The surface this nanobody covers on polyphosphate glucokinase is made of strands, a short helical stretch and the adjoining loops. It mixes glutamates with small hydrophobic patches and exposed backbone.

Target sequence: MLNDADAAGVAEVAFGAARGVKGTVIVLTLGTGIGSAVFTDGHLLTNTELGHLELDGHEAEKRASTKAKDDHELSWSHWARRVQKYLHHLEMLFSPELFVLGGGVSRKAEKFLPLIEGVRAEIVPAQLQNNAGIVGAGMAAAAAADDAG

Starting nanobody: QVQLQESGGGLVQAGGSLRLSCAASGRTSSIRLTGWYRQAPGKEREFVATITRHSTTLYADSVKGRFTISRDNAKNTVYLQMNSLKPEDTAVYYCAANLERIGPVEYRRPESYNYWGQGTQVTVSS

Backbone model:
């Protein structure tokens, strides 16, 4: 059984923004926290929790999640600076080919992706967006038990 | 190690359409960006559009809504569909490719592209 972030990542690799991508893909689900799913050549590294990564004395998800943006009433530019710092740190560690950003906020990708600087990996919004968890959970149900995130 | 060959240029009346093709050969799986630039006589080469290996597209403001960049991976070919052509679109159009990791800020810079085609002339008559 996959957690919600892994299920969303599986869907993006199978049908979405990460289909056919070789190398490392990091799928981040931005919401109440930051969920993560990491793939190498399409193979999932299960149960990553990259939202708990500490940056400057704070867990990344407490600074860069959508909840953090909303709770502190951050502008798109202020929040984008927090997101770019987090992504830059991850690319230093993982050298990903691609970041996929999911969660409800990905529907507004045009408002924040252009503001992200200093990240050399390509960044795309989740193609399945709000439906990625449902699609991934359906795939898991076809093979095993369902996990509707 | 990559060669690029443009085709599809020609003479067209204002309001018309053309589709340019950029066929890539060599180590095409290493291409990270393919873009189109154009150069009118006496002017500097200017960015038109680019597409990443993951199909993110970027356009110059002057062509947004009129031009569409796309890719056919099976043919190793990138296309530029040019609609609603204007006399000011008259230029030599160059295909360019980059094989290195670079950030989005660099996508518009001709210096970021390592390989260039020979160009194809597009002439839009009034």
């Amino acid at each position: 059984m996959l957690n919600d972030a892994d299920a969303a990542g599986v869907a993006e690799v199978a049908f979405g923004a990460a289909r056919g991508v070789k190398g490392t893909v990091i799928v981040l689900t931005l919401g109440t926290g930051i969920g993560s799913a990491v793939f190498t050549d399409g193979h999932l590294l299960t149960n990553t929790e990259l939202g708990h990564l500490e940056l400057d004395g704070h867990e990344a998800e407490k600074r860069a999640s959508t909840k953090a943006k909303d709770d502190h009433e951050l502008s798109w530019s202020h929040w984008a600076r927090r997101v770019q710092k987090y992504l830059h740190h991850l690319e230093m560690l993982f050298s990903p080919e691609l970041f996929v950003l999911g969660g409800g906020v990905s529907r507004k990708a045009e408002k924040f992706l252009p503001l992200i600087e200093g990240v050399r990996a390509e960044i795309v919004p989740a193609q399945l967006q709000n439906n990625a968890g449902i699609v991934g959970a359906g795939m898991a149900a076809a093979a095993a038990a369902d996990d509707a995130g | 190690q990559v060669q690029l060959q443009e085709s599809g240029g020609g003479l067209v009346q204002a309001g018309g359409s053309l589709r340019l093709s950029c066929a890539a050969s060599g180590r095409t799986s290493s291409i990270r960006l393919t873009g189109w630039y154009r150069q009118a006589p006496g002017k500097e080469r200017e960015f038109v559009a680019t597409i990443t290996r993951h199909s993110t597209t970027l356009y110059a403001d002057s062509v947004k809504g009129r031009f569409t960049i796309s890719r056919d991976n099976a043919k190793n070919t990138v296309y530029l569909q040019m609609n609603s052509l204007k006399p000011e679109d008259t230029a030599v159009y160059y295909c360019a490719a980059n094989l290195e990791r670079i950030g989005p800020v660099e996508y518009r810079r001709p210096e970021s592209y390592n390989y260039w085609g020979q160009g194809t002339q597009v002439t839009v008559s009034s």

All structures and binding effects here are computed predictions, and none was measured. Numbering is sequential along each chain and follows no antibody scheme. Every replacement is made in the binder's best version so far, called the parent.

## Design 1: position 54

Q: What happens when His54, in CDR2, changes to Tyr?

A: A large predicted gain makes this the parent. The starting nanobody cannot be placed reliably on the target. Now Tyr54 nestles against target Val21, Glu97, Leu98 and Glu122 and hydrogen-bonds to Glu97. A ring with a polar tip seems to suit this partly greasy, partly acidic patch.

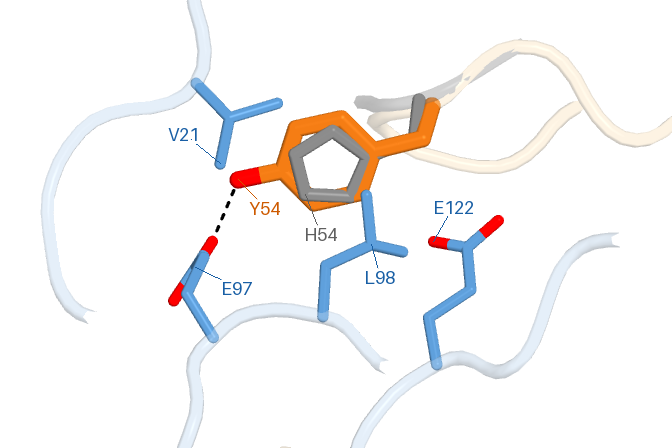
His54 to Tyr, with the old side chain gray, the new one orange, and target Val21, Glu97, Leu98 and Glu122 blue. The close-ups each come from a single predicted structure, whose polar contacts are dashed; some don't hold up in repeat predictions, and the text doesn't count them.

## Design 2: positions 54 and 105

Q: How about Tyr54 to Ile, with Val105 to Phe in CDR3?

A: The pair is predicted to weaken binding greatly, and no reliable pose remains. Ile lacks tyrosine's ring and hydroxyl, while Phe adds bulk where Val only grazes target Pro114, Ile116 and Glu117. Either could be responsible.

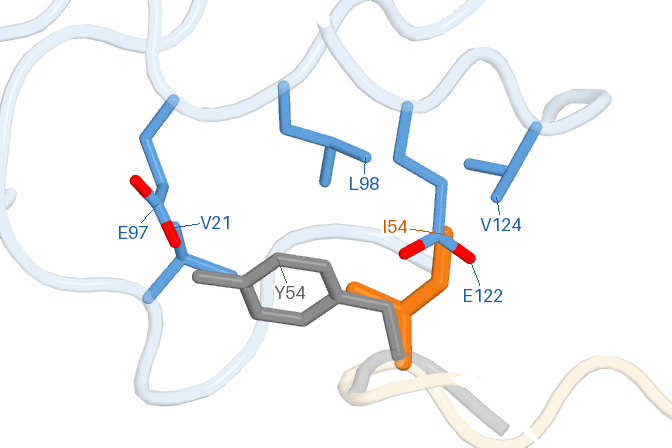
Tyr54 to Ile, overlaid on the parent's pose near target Val21, Glu97 and Leu98.

## Design 3: position 54

Q: What does Tyr54 to Phe do?

A: It brings a large predicted loss and leaves the binder's placement uncertain. Only the hydroxyl is removed, which suggests that its hydrogen bond to target Glu97 matters.

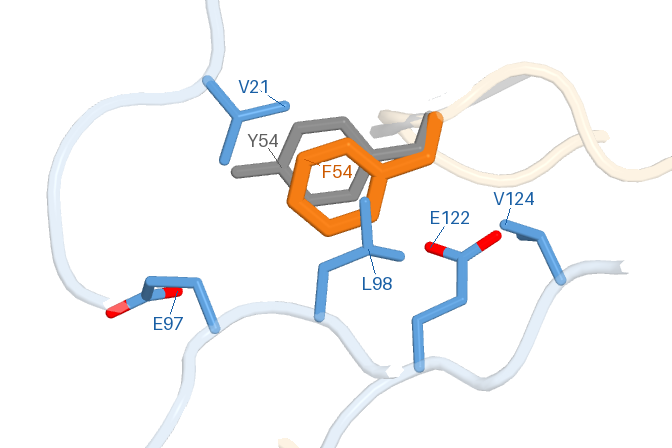
Tyr54 to Phe beside target Val21, Glu97 and Leu98.

## Design 4: positions 55 and 101

Q: What follows from Ser55 to Asn in CDR2 and Arg101 to Phe in CDR3?

A: They are predicted to be strongly deleterious, with no dependable pose. Ser55 merely brushes target Glu122, but Arg101 forms a salt bridge with target Glu97, bonds to Pro96's backbone and rests against Arg120. Phe cannot supply that polar chemistry, although Asn may contribute to the loss.

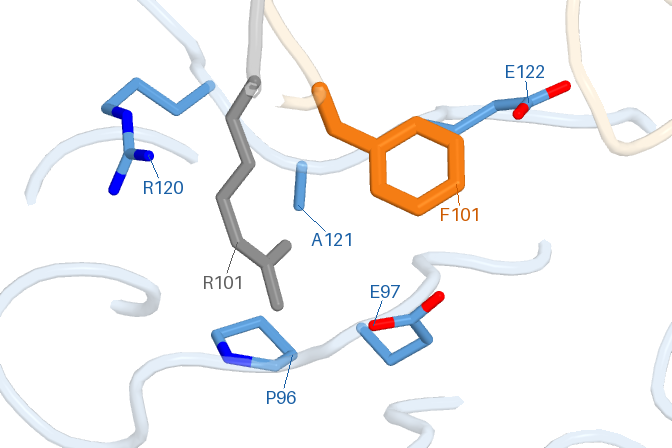
Arg101 to Phe beside target Pro96, Glu97 and Arg120.

## Design 5: positions 54 and 56

Q: And Tyr54 to Gly with Thr56 to Asp?

A: The predicted loss is large and the pose unresolved. Gly gives up all of tyrosine's side-chain packing. Thr56 hydrogen-bonds to target Glu122, which Asp might repel.

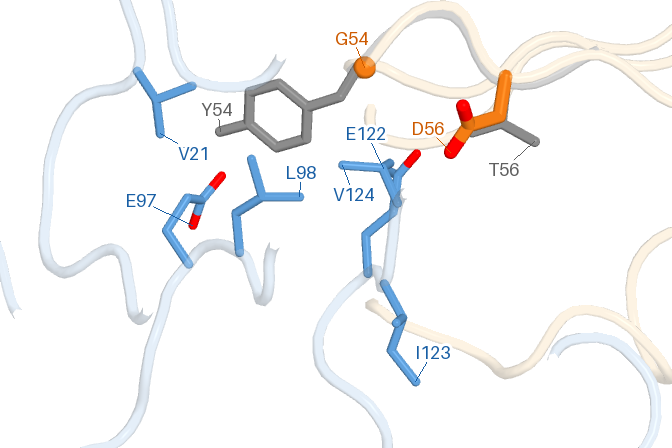
Tyr54 to Gly and Thr56 to Asp, overlaid on the parent's pose near target Glu97 and Glu122.

## Design 6: positions 52 and 54

Q: How does CDR2 take Thr52 to Asp and Tyr54 to Leu?

A: They are predicted to weaken binding sharply, and no convincing complex forms. Thr52 also hydrogen-bonds to target Glu122, so Asp could bring like charges together, while Leu has no hydroxyl for target Glu97.

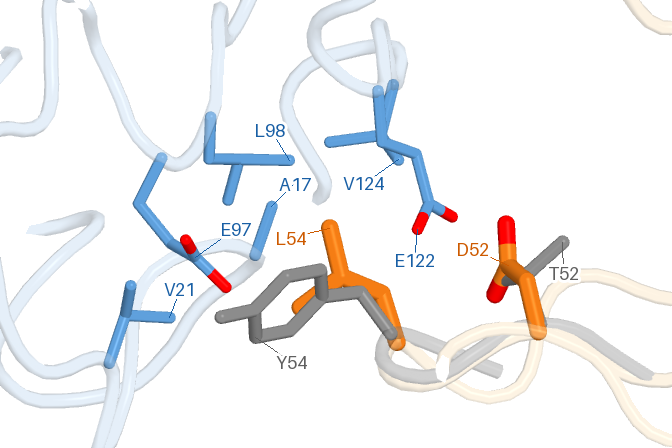
Thr52 to Asp and Tyr54 to Leu, overlaid on the parent's pose near target Glu97 and Glu122.

## Design 7: position 101

Q: What does Arg101 to Asp do alone?

A: It is predicted to be strongly deleterious, leaving no reliable placement. A short acid probably cannot reproduce arginine's reach along target Arg120, and its charge is unsuited to target Glu97.

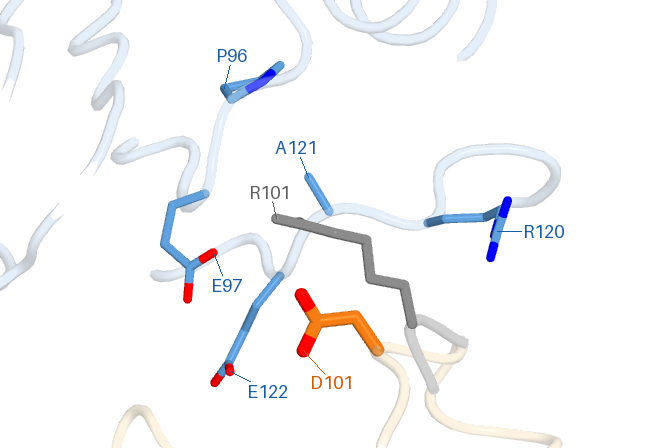
Arg101 to Asp, overlaid on the parent's pose near target Glu97 and Arg120.

## Design 8: positions 105 and 107

Q: What about Val105 to Ile and Tyr107 to Arg, both in CDR3?

A: The result is a large predicted loss and an uncertain pose. Both original residues only skim the target, Tyr107 at target Glu122, so the contacts do not explain it.

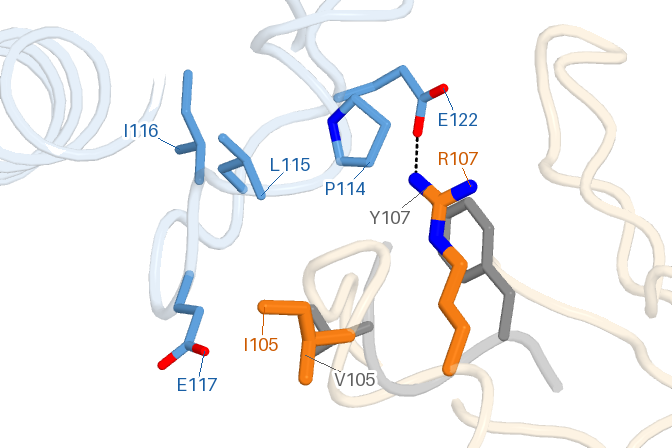
Val105 to Ile and Tyr107 to Arg near target Pro114, Ile116, Glu117 and Glu122.

## Design 9: positions 103 and 105

Q: What comes of Gly103 to Ser and Val105 to Ser?

A: They are predicted to strengthen binding greatly, and both enter the parent. Glancing contacts become hydrogen bonds: Ser103 reaches the backbone of target Gly118 and Val119, and Ser105 engages target Ile116's backbone through both its side chain and its own backbone. Small hydroxyls appear to suit this exposed loop, though neither is tested alone.

Elsewhere, binder Leu58 settles against target Pro114, and framework Lys64 against target Glu110. Binder Thr56 trades target Glu122 for Ile123's backbone, and Arg101 loses its bond to target Pro96.

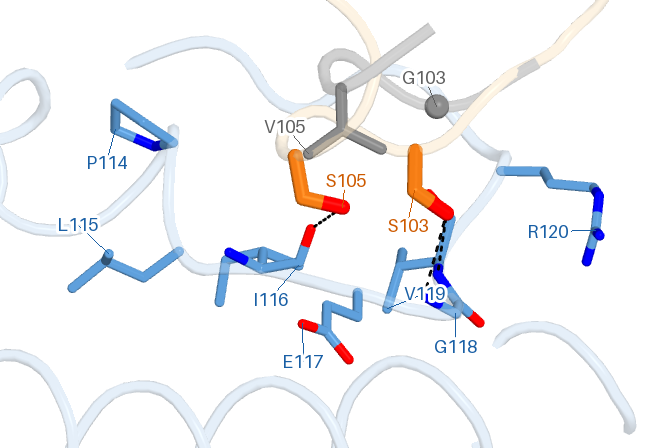
Gly103 to Ser and Val105 to Ser along target Ile116, Glu117, Gly118 and Val119.

## Design 10: position 101

Q: How does Arg101 to Lys compare?

A: It is predicted to be neutral, and the parent keeps Arg. Lys lacks the salt bridge to target Glu97 but still lies against target Arg120, with a backbone hydrogen bond to it. A long, positive side chain may matter more than that particular bridge.

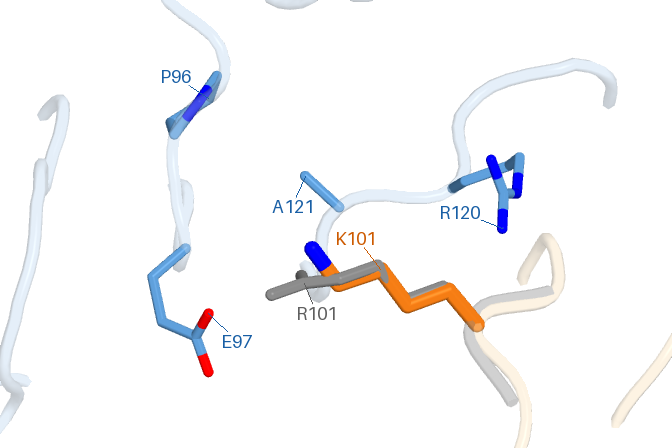
Arg101 to Lys beside target Glu97 and Arg120.

## Design 11: positions 56 and 105

Q: What do Thr56 to Ile and Ser105 to Lys yield?

A: A predicted loss. Ile56 meets target Val124 and Pro125, and Lys105 forms a salt bridge with target Glu117, but both hydroxyl bonds to the target backbone disappear. Binder Glu106 also approaches the like-charged Glu117, and Lys64 leaves target Glu110. The new contacts apparently do not compensate.

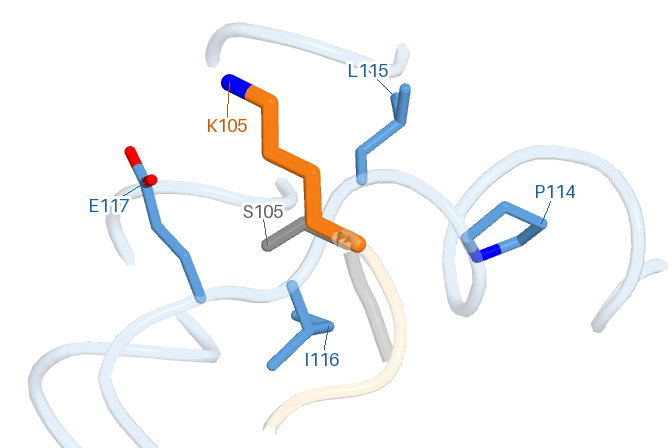
Ser105 to Lys beside target Ile116 and Glu117.

## Design 12: position 58

Q: What is the effect of Leu58 to His in CDR2?

A: It is predicted to weaken binding. The more polar His hardly reaches target Pro114, whose nonpolar ring probably prefers Leu. Binder Thr56 also loses its bond to target Ile123, and Lys64 its packing against target Glu110.

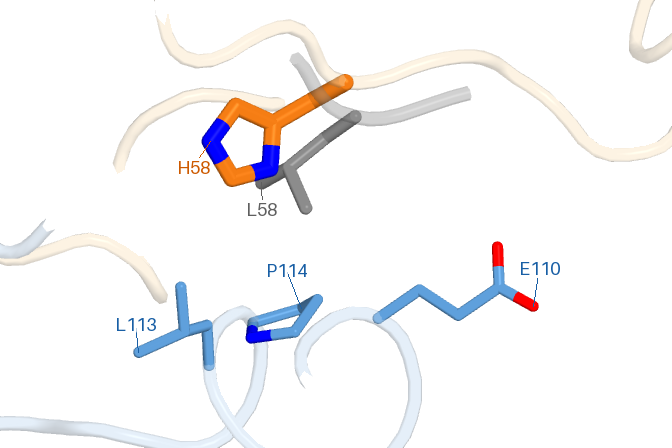
Leu58 to His near target Glu110, Leu113 and Pro114.

## Design 13: positions 52 and 53

Q: Where do Thr52 to Lys and Arg53 to His lead?

A: To a large predicted loss and a different pose. Thr52's hydrogen bond to target Glu122 and Arg53's salt bridge to target Glu97 both vanish. Lys instead bonds to the backbone of target Val119, Arg120 and Ala121, while His grazes Glu122. The original pair may help hold CDR2 in register.

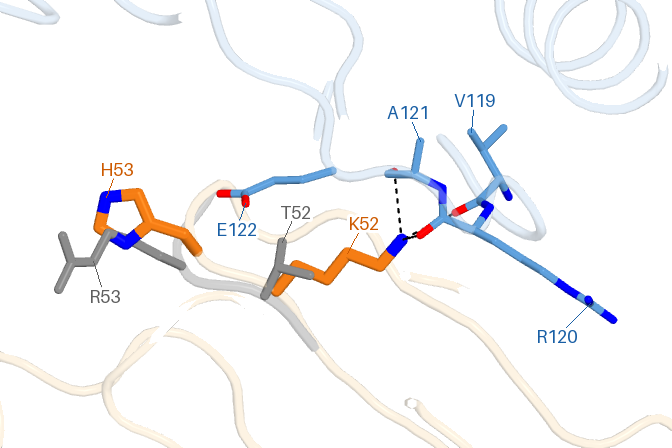
Thr52 to Lys and Arg53 to His near target Val119 through Glu122, with the parent overlaid on the new pose.

## Design 14: positions 101 and 108

Q: How does CDR3 respond to Arg101 to Tyr and Arg108 to Gln?

A: The pair is predicted to be strongly deleterious, with no trustworthy pose. Arg101 pairs with target Glu97, whereas Arg108 only brushes target Pro114. Removing two positive charges may be costly against this acidic surface.

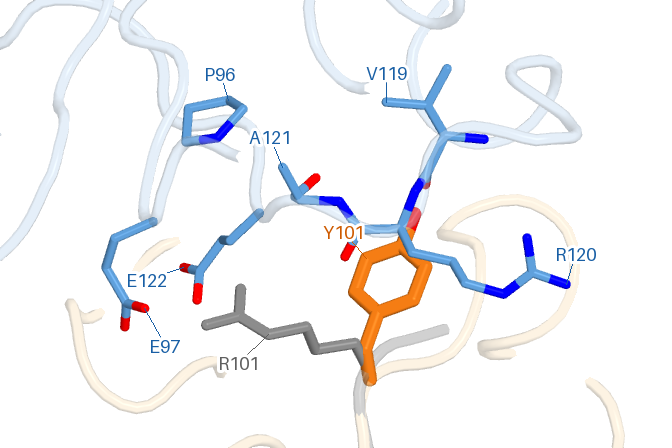
Arg101 to Tyr, overlaid on the parent's pose near target Glu97 and Arg120.

## Design 15: positions 55 and 103

Q: How about Ser55 to Gly with Ser103 to Tyr?

A: This is a predicted gain, and both pass into the parent. Tyr103 exchanges serine's hydrogen bonds for packing along target Glu117, Gly118, Val119 and Arg120. Position 55 still scarcely meets target Glu122, but binder Arg53 gains a backbone hydrogen bond to it. The broad ring, glycine's flexibility or both could be helping.

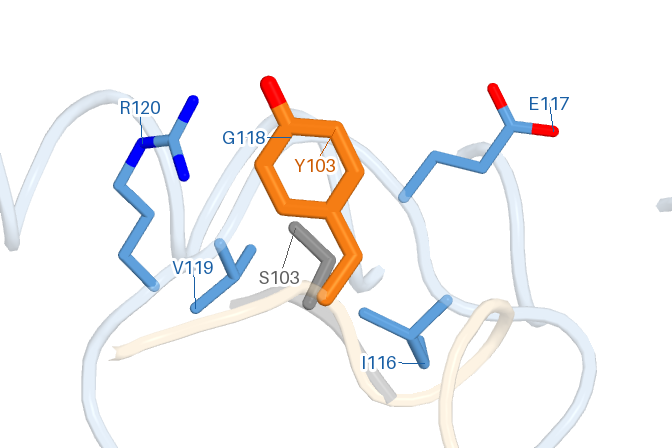
Ser103 to Tyr along target Ile116 through Arg120.

## Design 16: position 54

Q: What does Tyr54 to Ile do alone in this parent?

A: It is predicted to weaken binding greatly. Ile still touches target Val21, Leu98 and Glu122 but loses Glu97. The pose shifts, pulling binder Leu58 off target Pro114 and rearranging hydrogen bonds. Hydrophobic packing alone seems insufficient here.

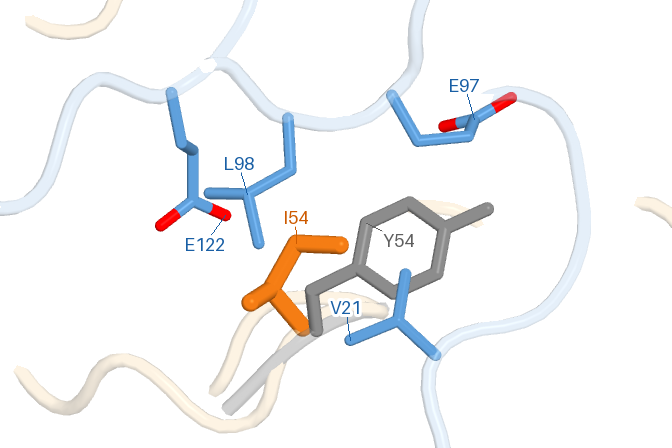
Tyr54 to Ile near target Val21, Glu97, Leu98 and Glu122, with the parent overlaid on the new pose.

## Design 17: position 105

Q: What happens with Ser105 to Thr?

A: It is predicted to be deleterious. Thr lies against target Leu115, Ile116 and Glu117 and keeps the backbone pairing with Ile116, but loses the side-chain hydrogen bond. Its extra methyl may turn the hydroxyl away.

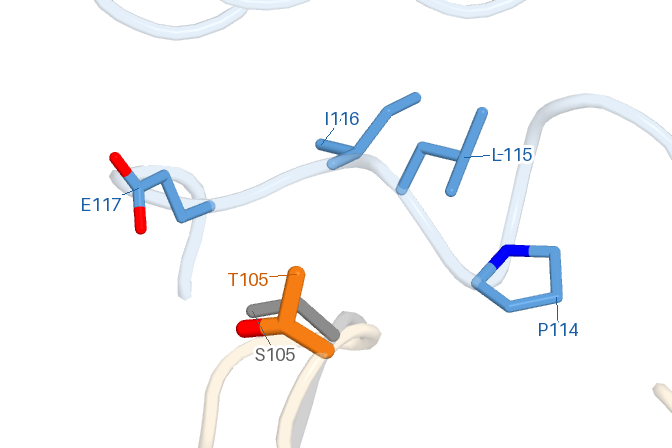
Ser105 to Thr beside target Leu115, Ile116 and Glu117.

## Design 18: position 105

Q: How does Ser105 to Tyr fare?

A: The predicted loss is large. Tyr contacts target Glu117, but both bonds to Ile116 go, and binder Thr56, Leu58 and Lys64 lose contacts too. The ring is probably too bulky to let the backbones meet.

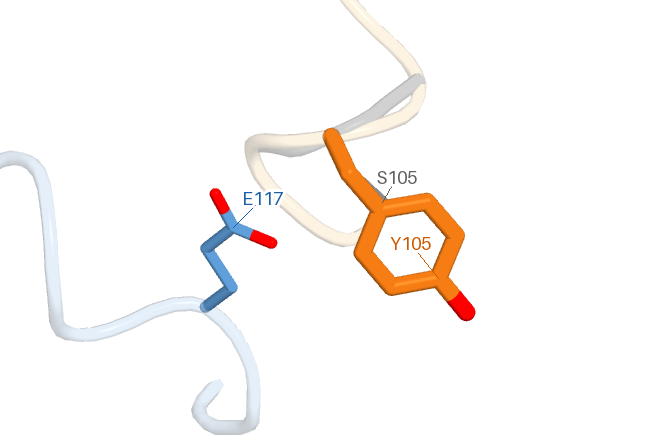
Ser105 to Tyr beside target Glu117, with the parent overlaid on the new pose.

## What the target wants

The best overall is design 15, a large predicted gain over the start with a confidently modelled interface. It carries His54 to Tyr, Ser55 to Gly, Gly103 to Tyr and Val105 to Ser.

Final nanobody: QVQLQESGGGLVQAGGSLRLSCAASGRTSSIRLTGWYRQAPGKEREFVATITRYGTTLYADSVKGRFTISRDNAKNTVYLQMNSLKPEDTAVYYCAANLERIYPSEYRRPESYNYWGQGTQVTVSS

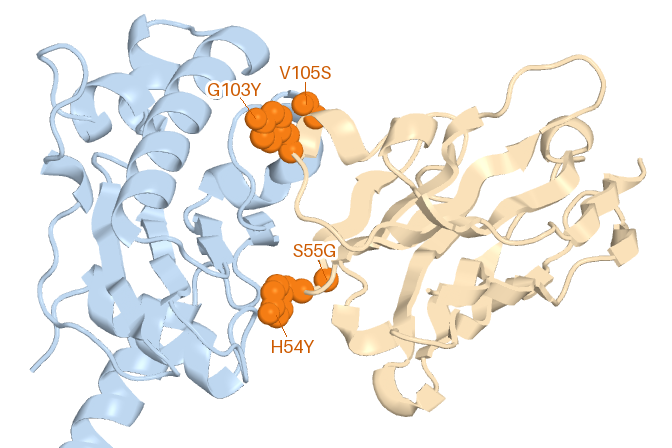
The final complex, with the target pale blue, the binder pale orange and side chains that differ from the start as orange spheres.

In CDR2, the predictions favor Tyr54, with both its ring and its hydroxyl for target Glu97. Around it, they favor threonines at 52 and 56 to hydrogen-bond with target Glu122 and Ile123, and a nonpolar Leu58 against target Pro114. Positive side chains complement the acids: binder Arg32, Arg53 and Arg101 pair with target Glu97, and Lys64 with target Glu110. In CDR3, the predictions favor Arg or Lys at 101, Tyr103 along the target loop (tested only with Gly55), and a small Ser105 bonding to target Ile116's backbone.

They disfavor giving up Tyr54, enlarging Ser105, placing acids near target Glu97 or Glu122, and removing the positive charge at binder position 101.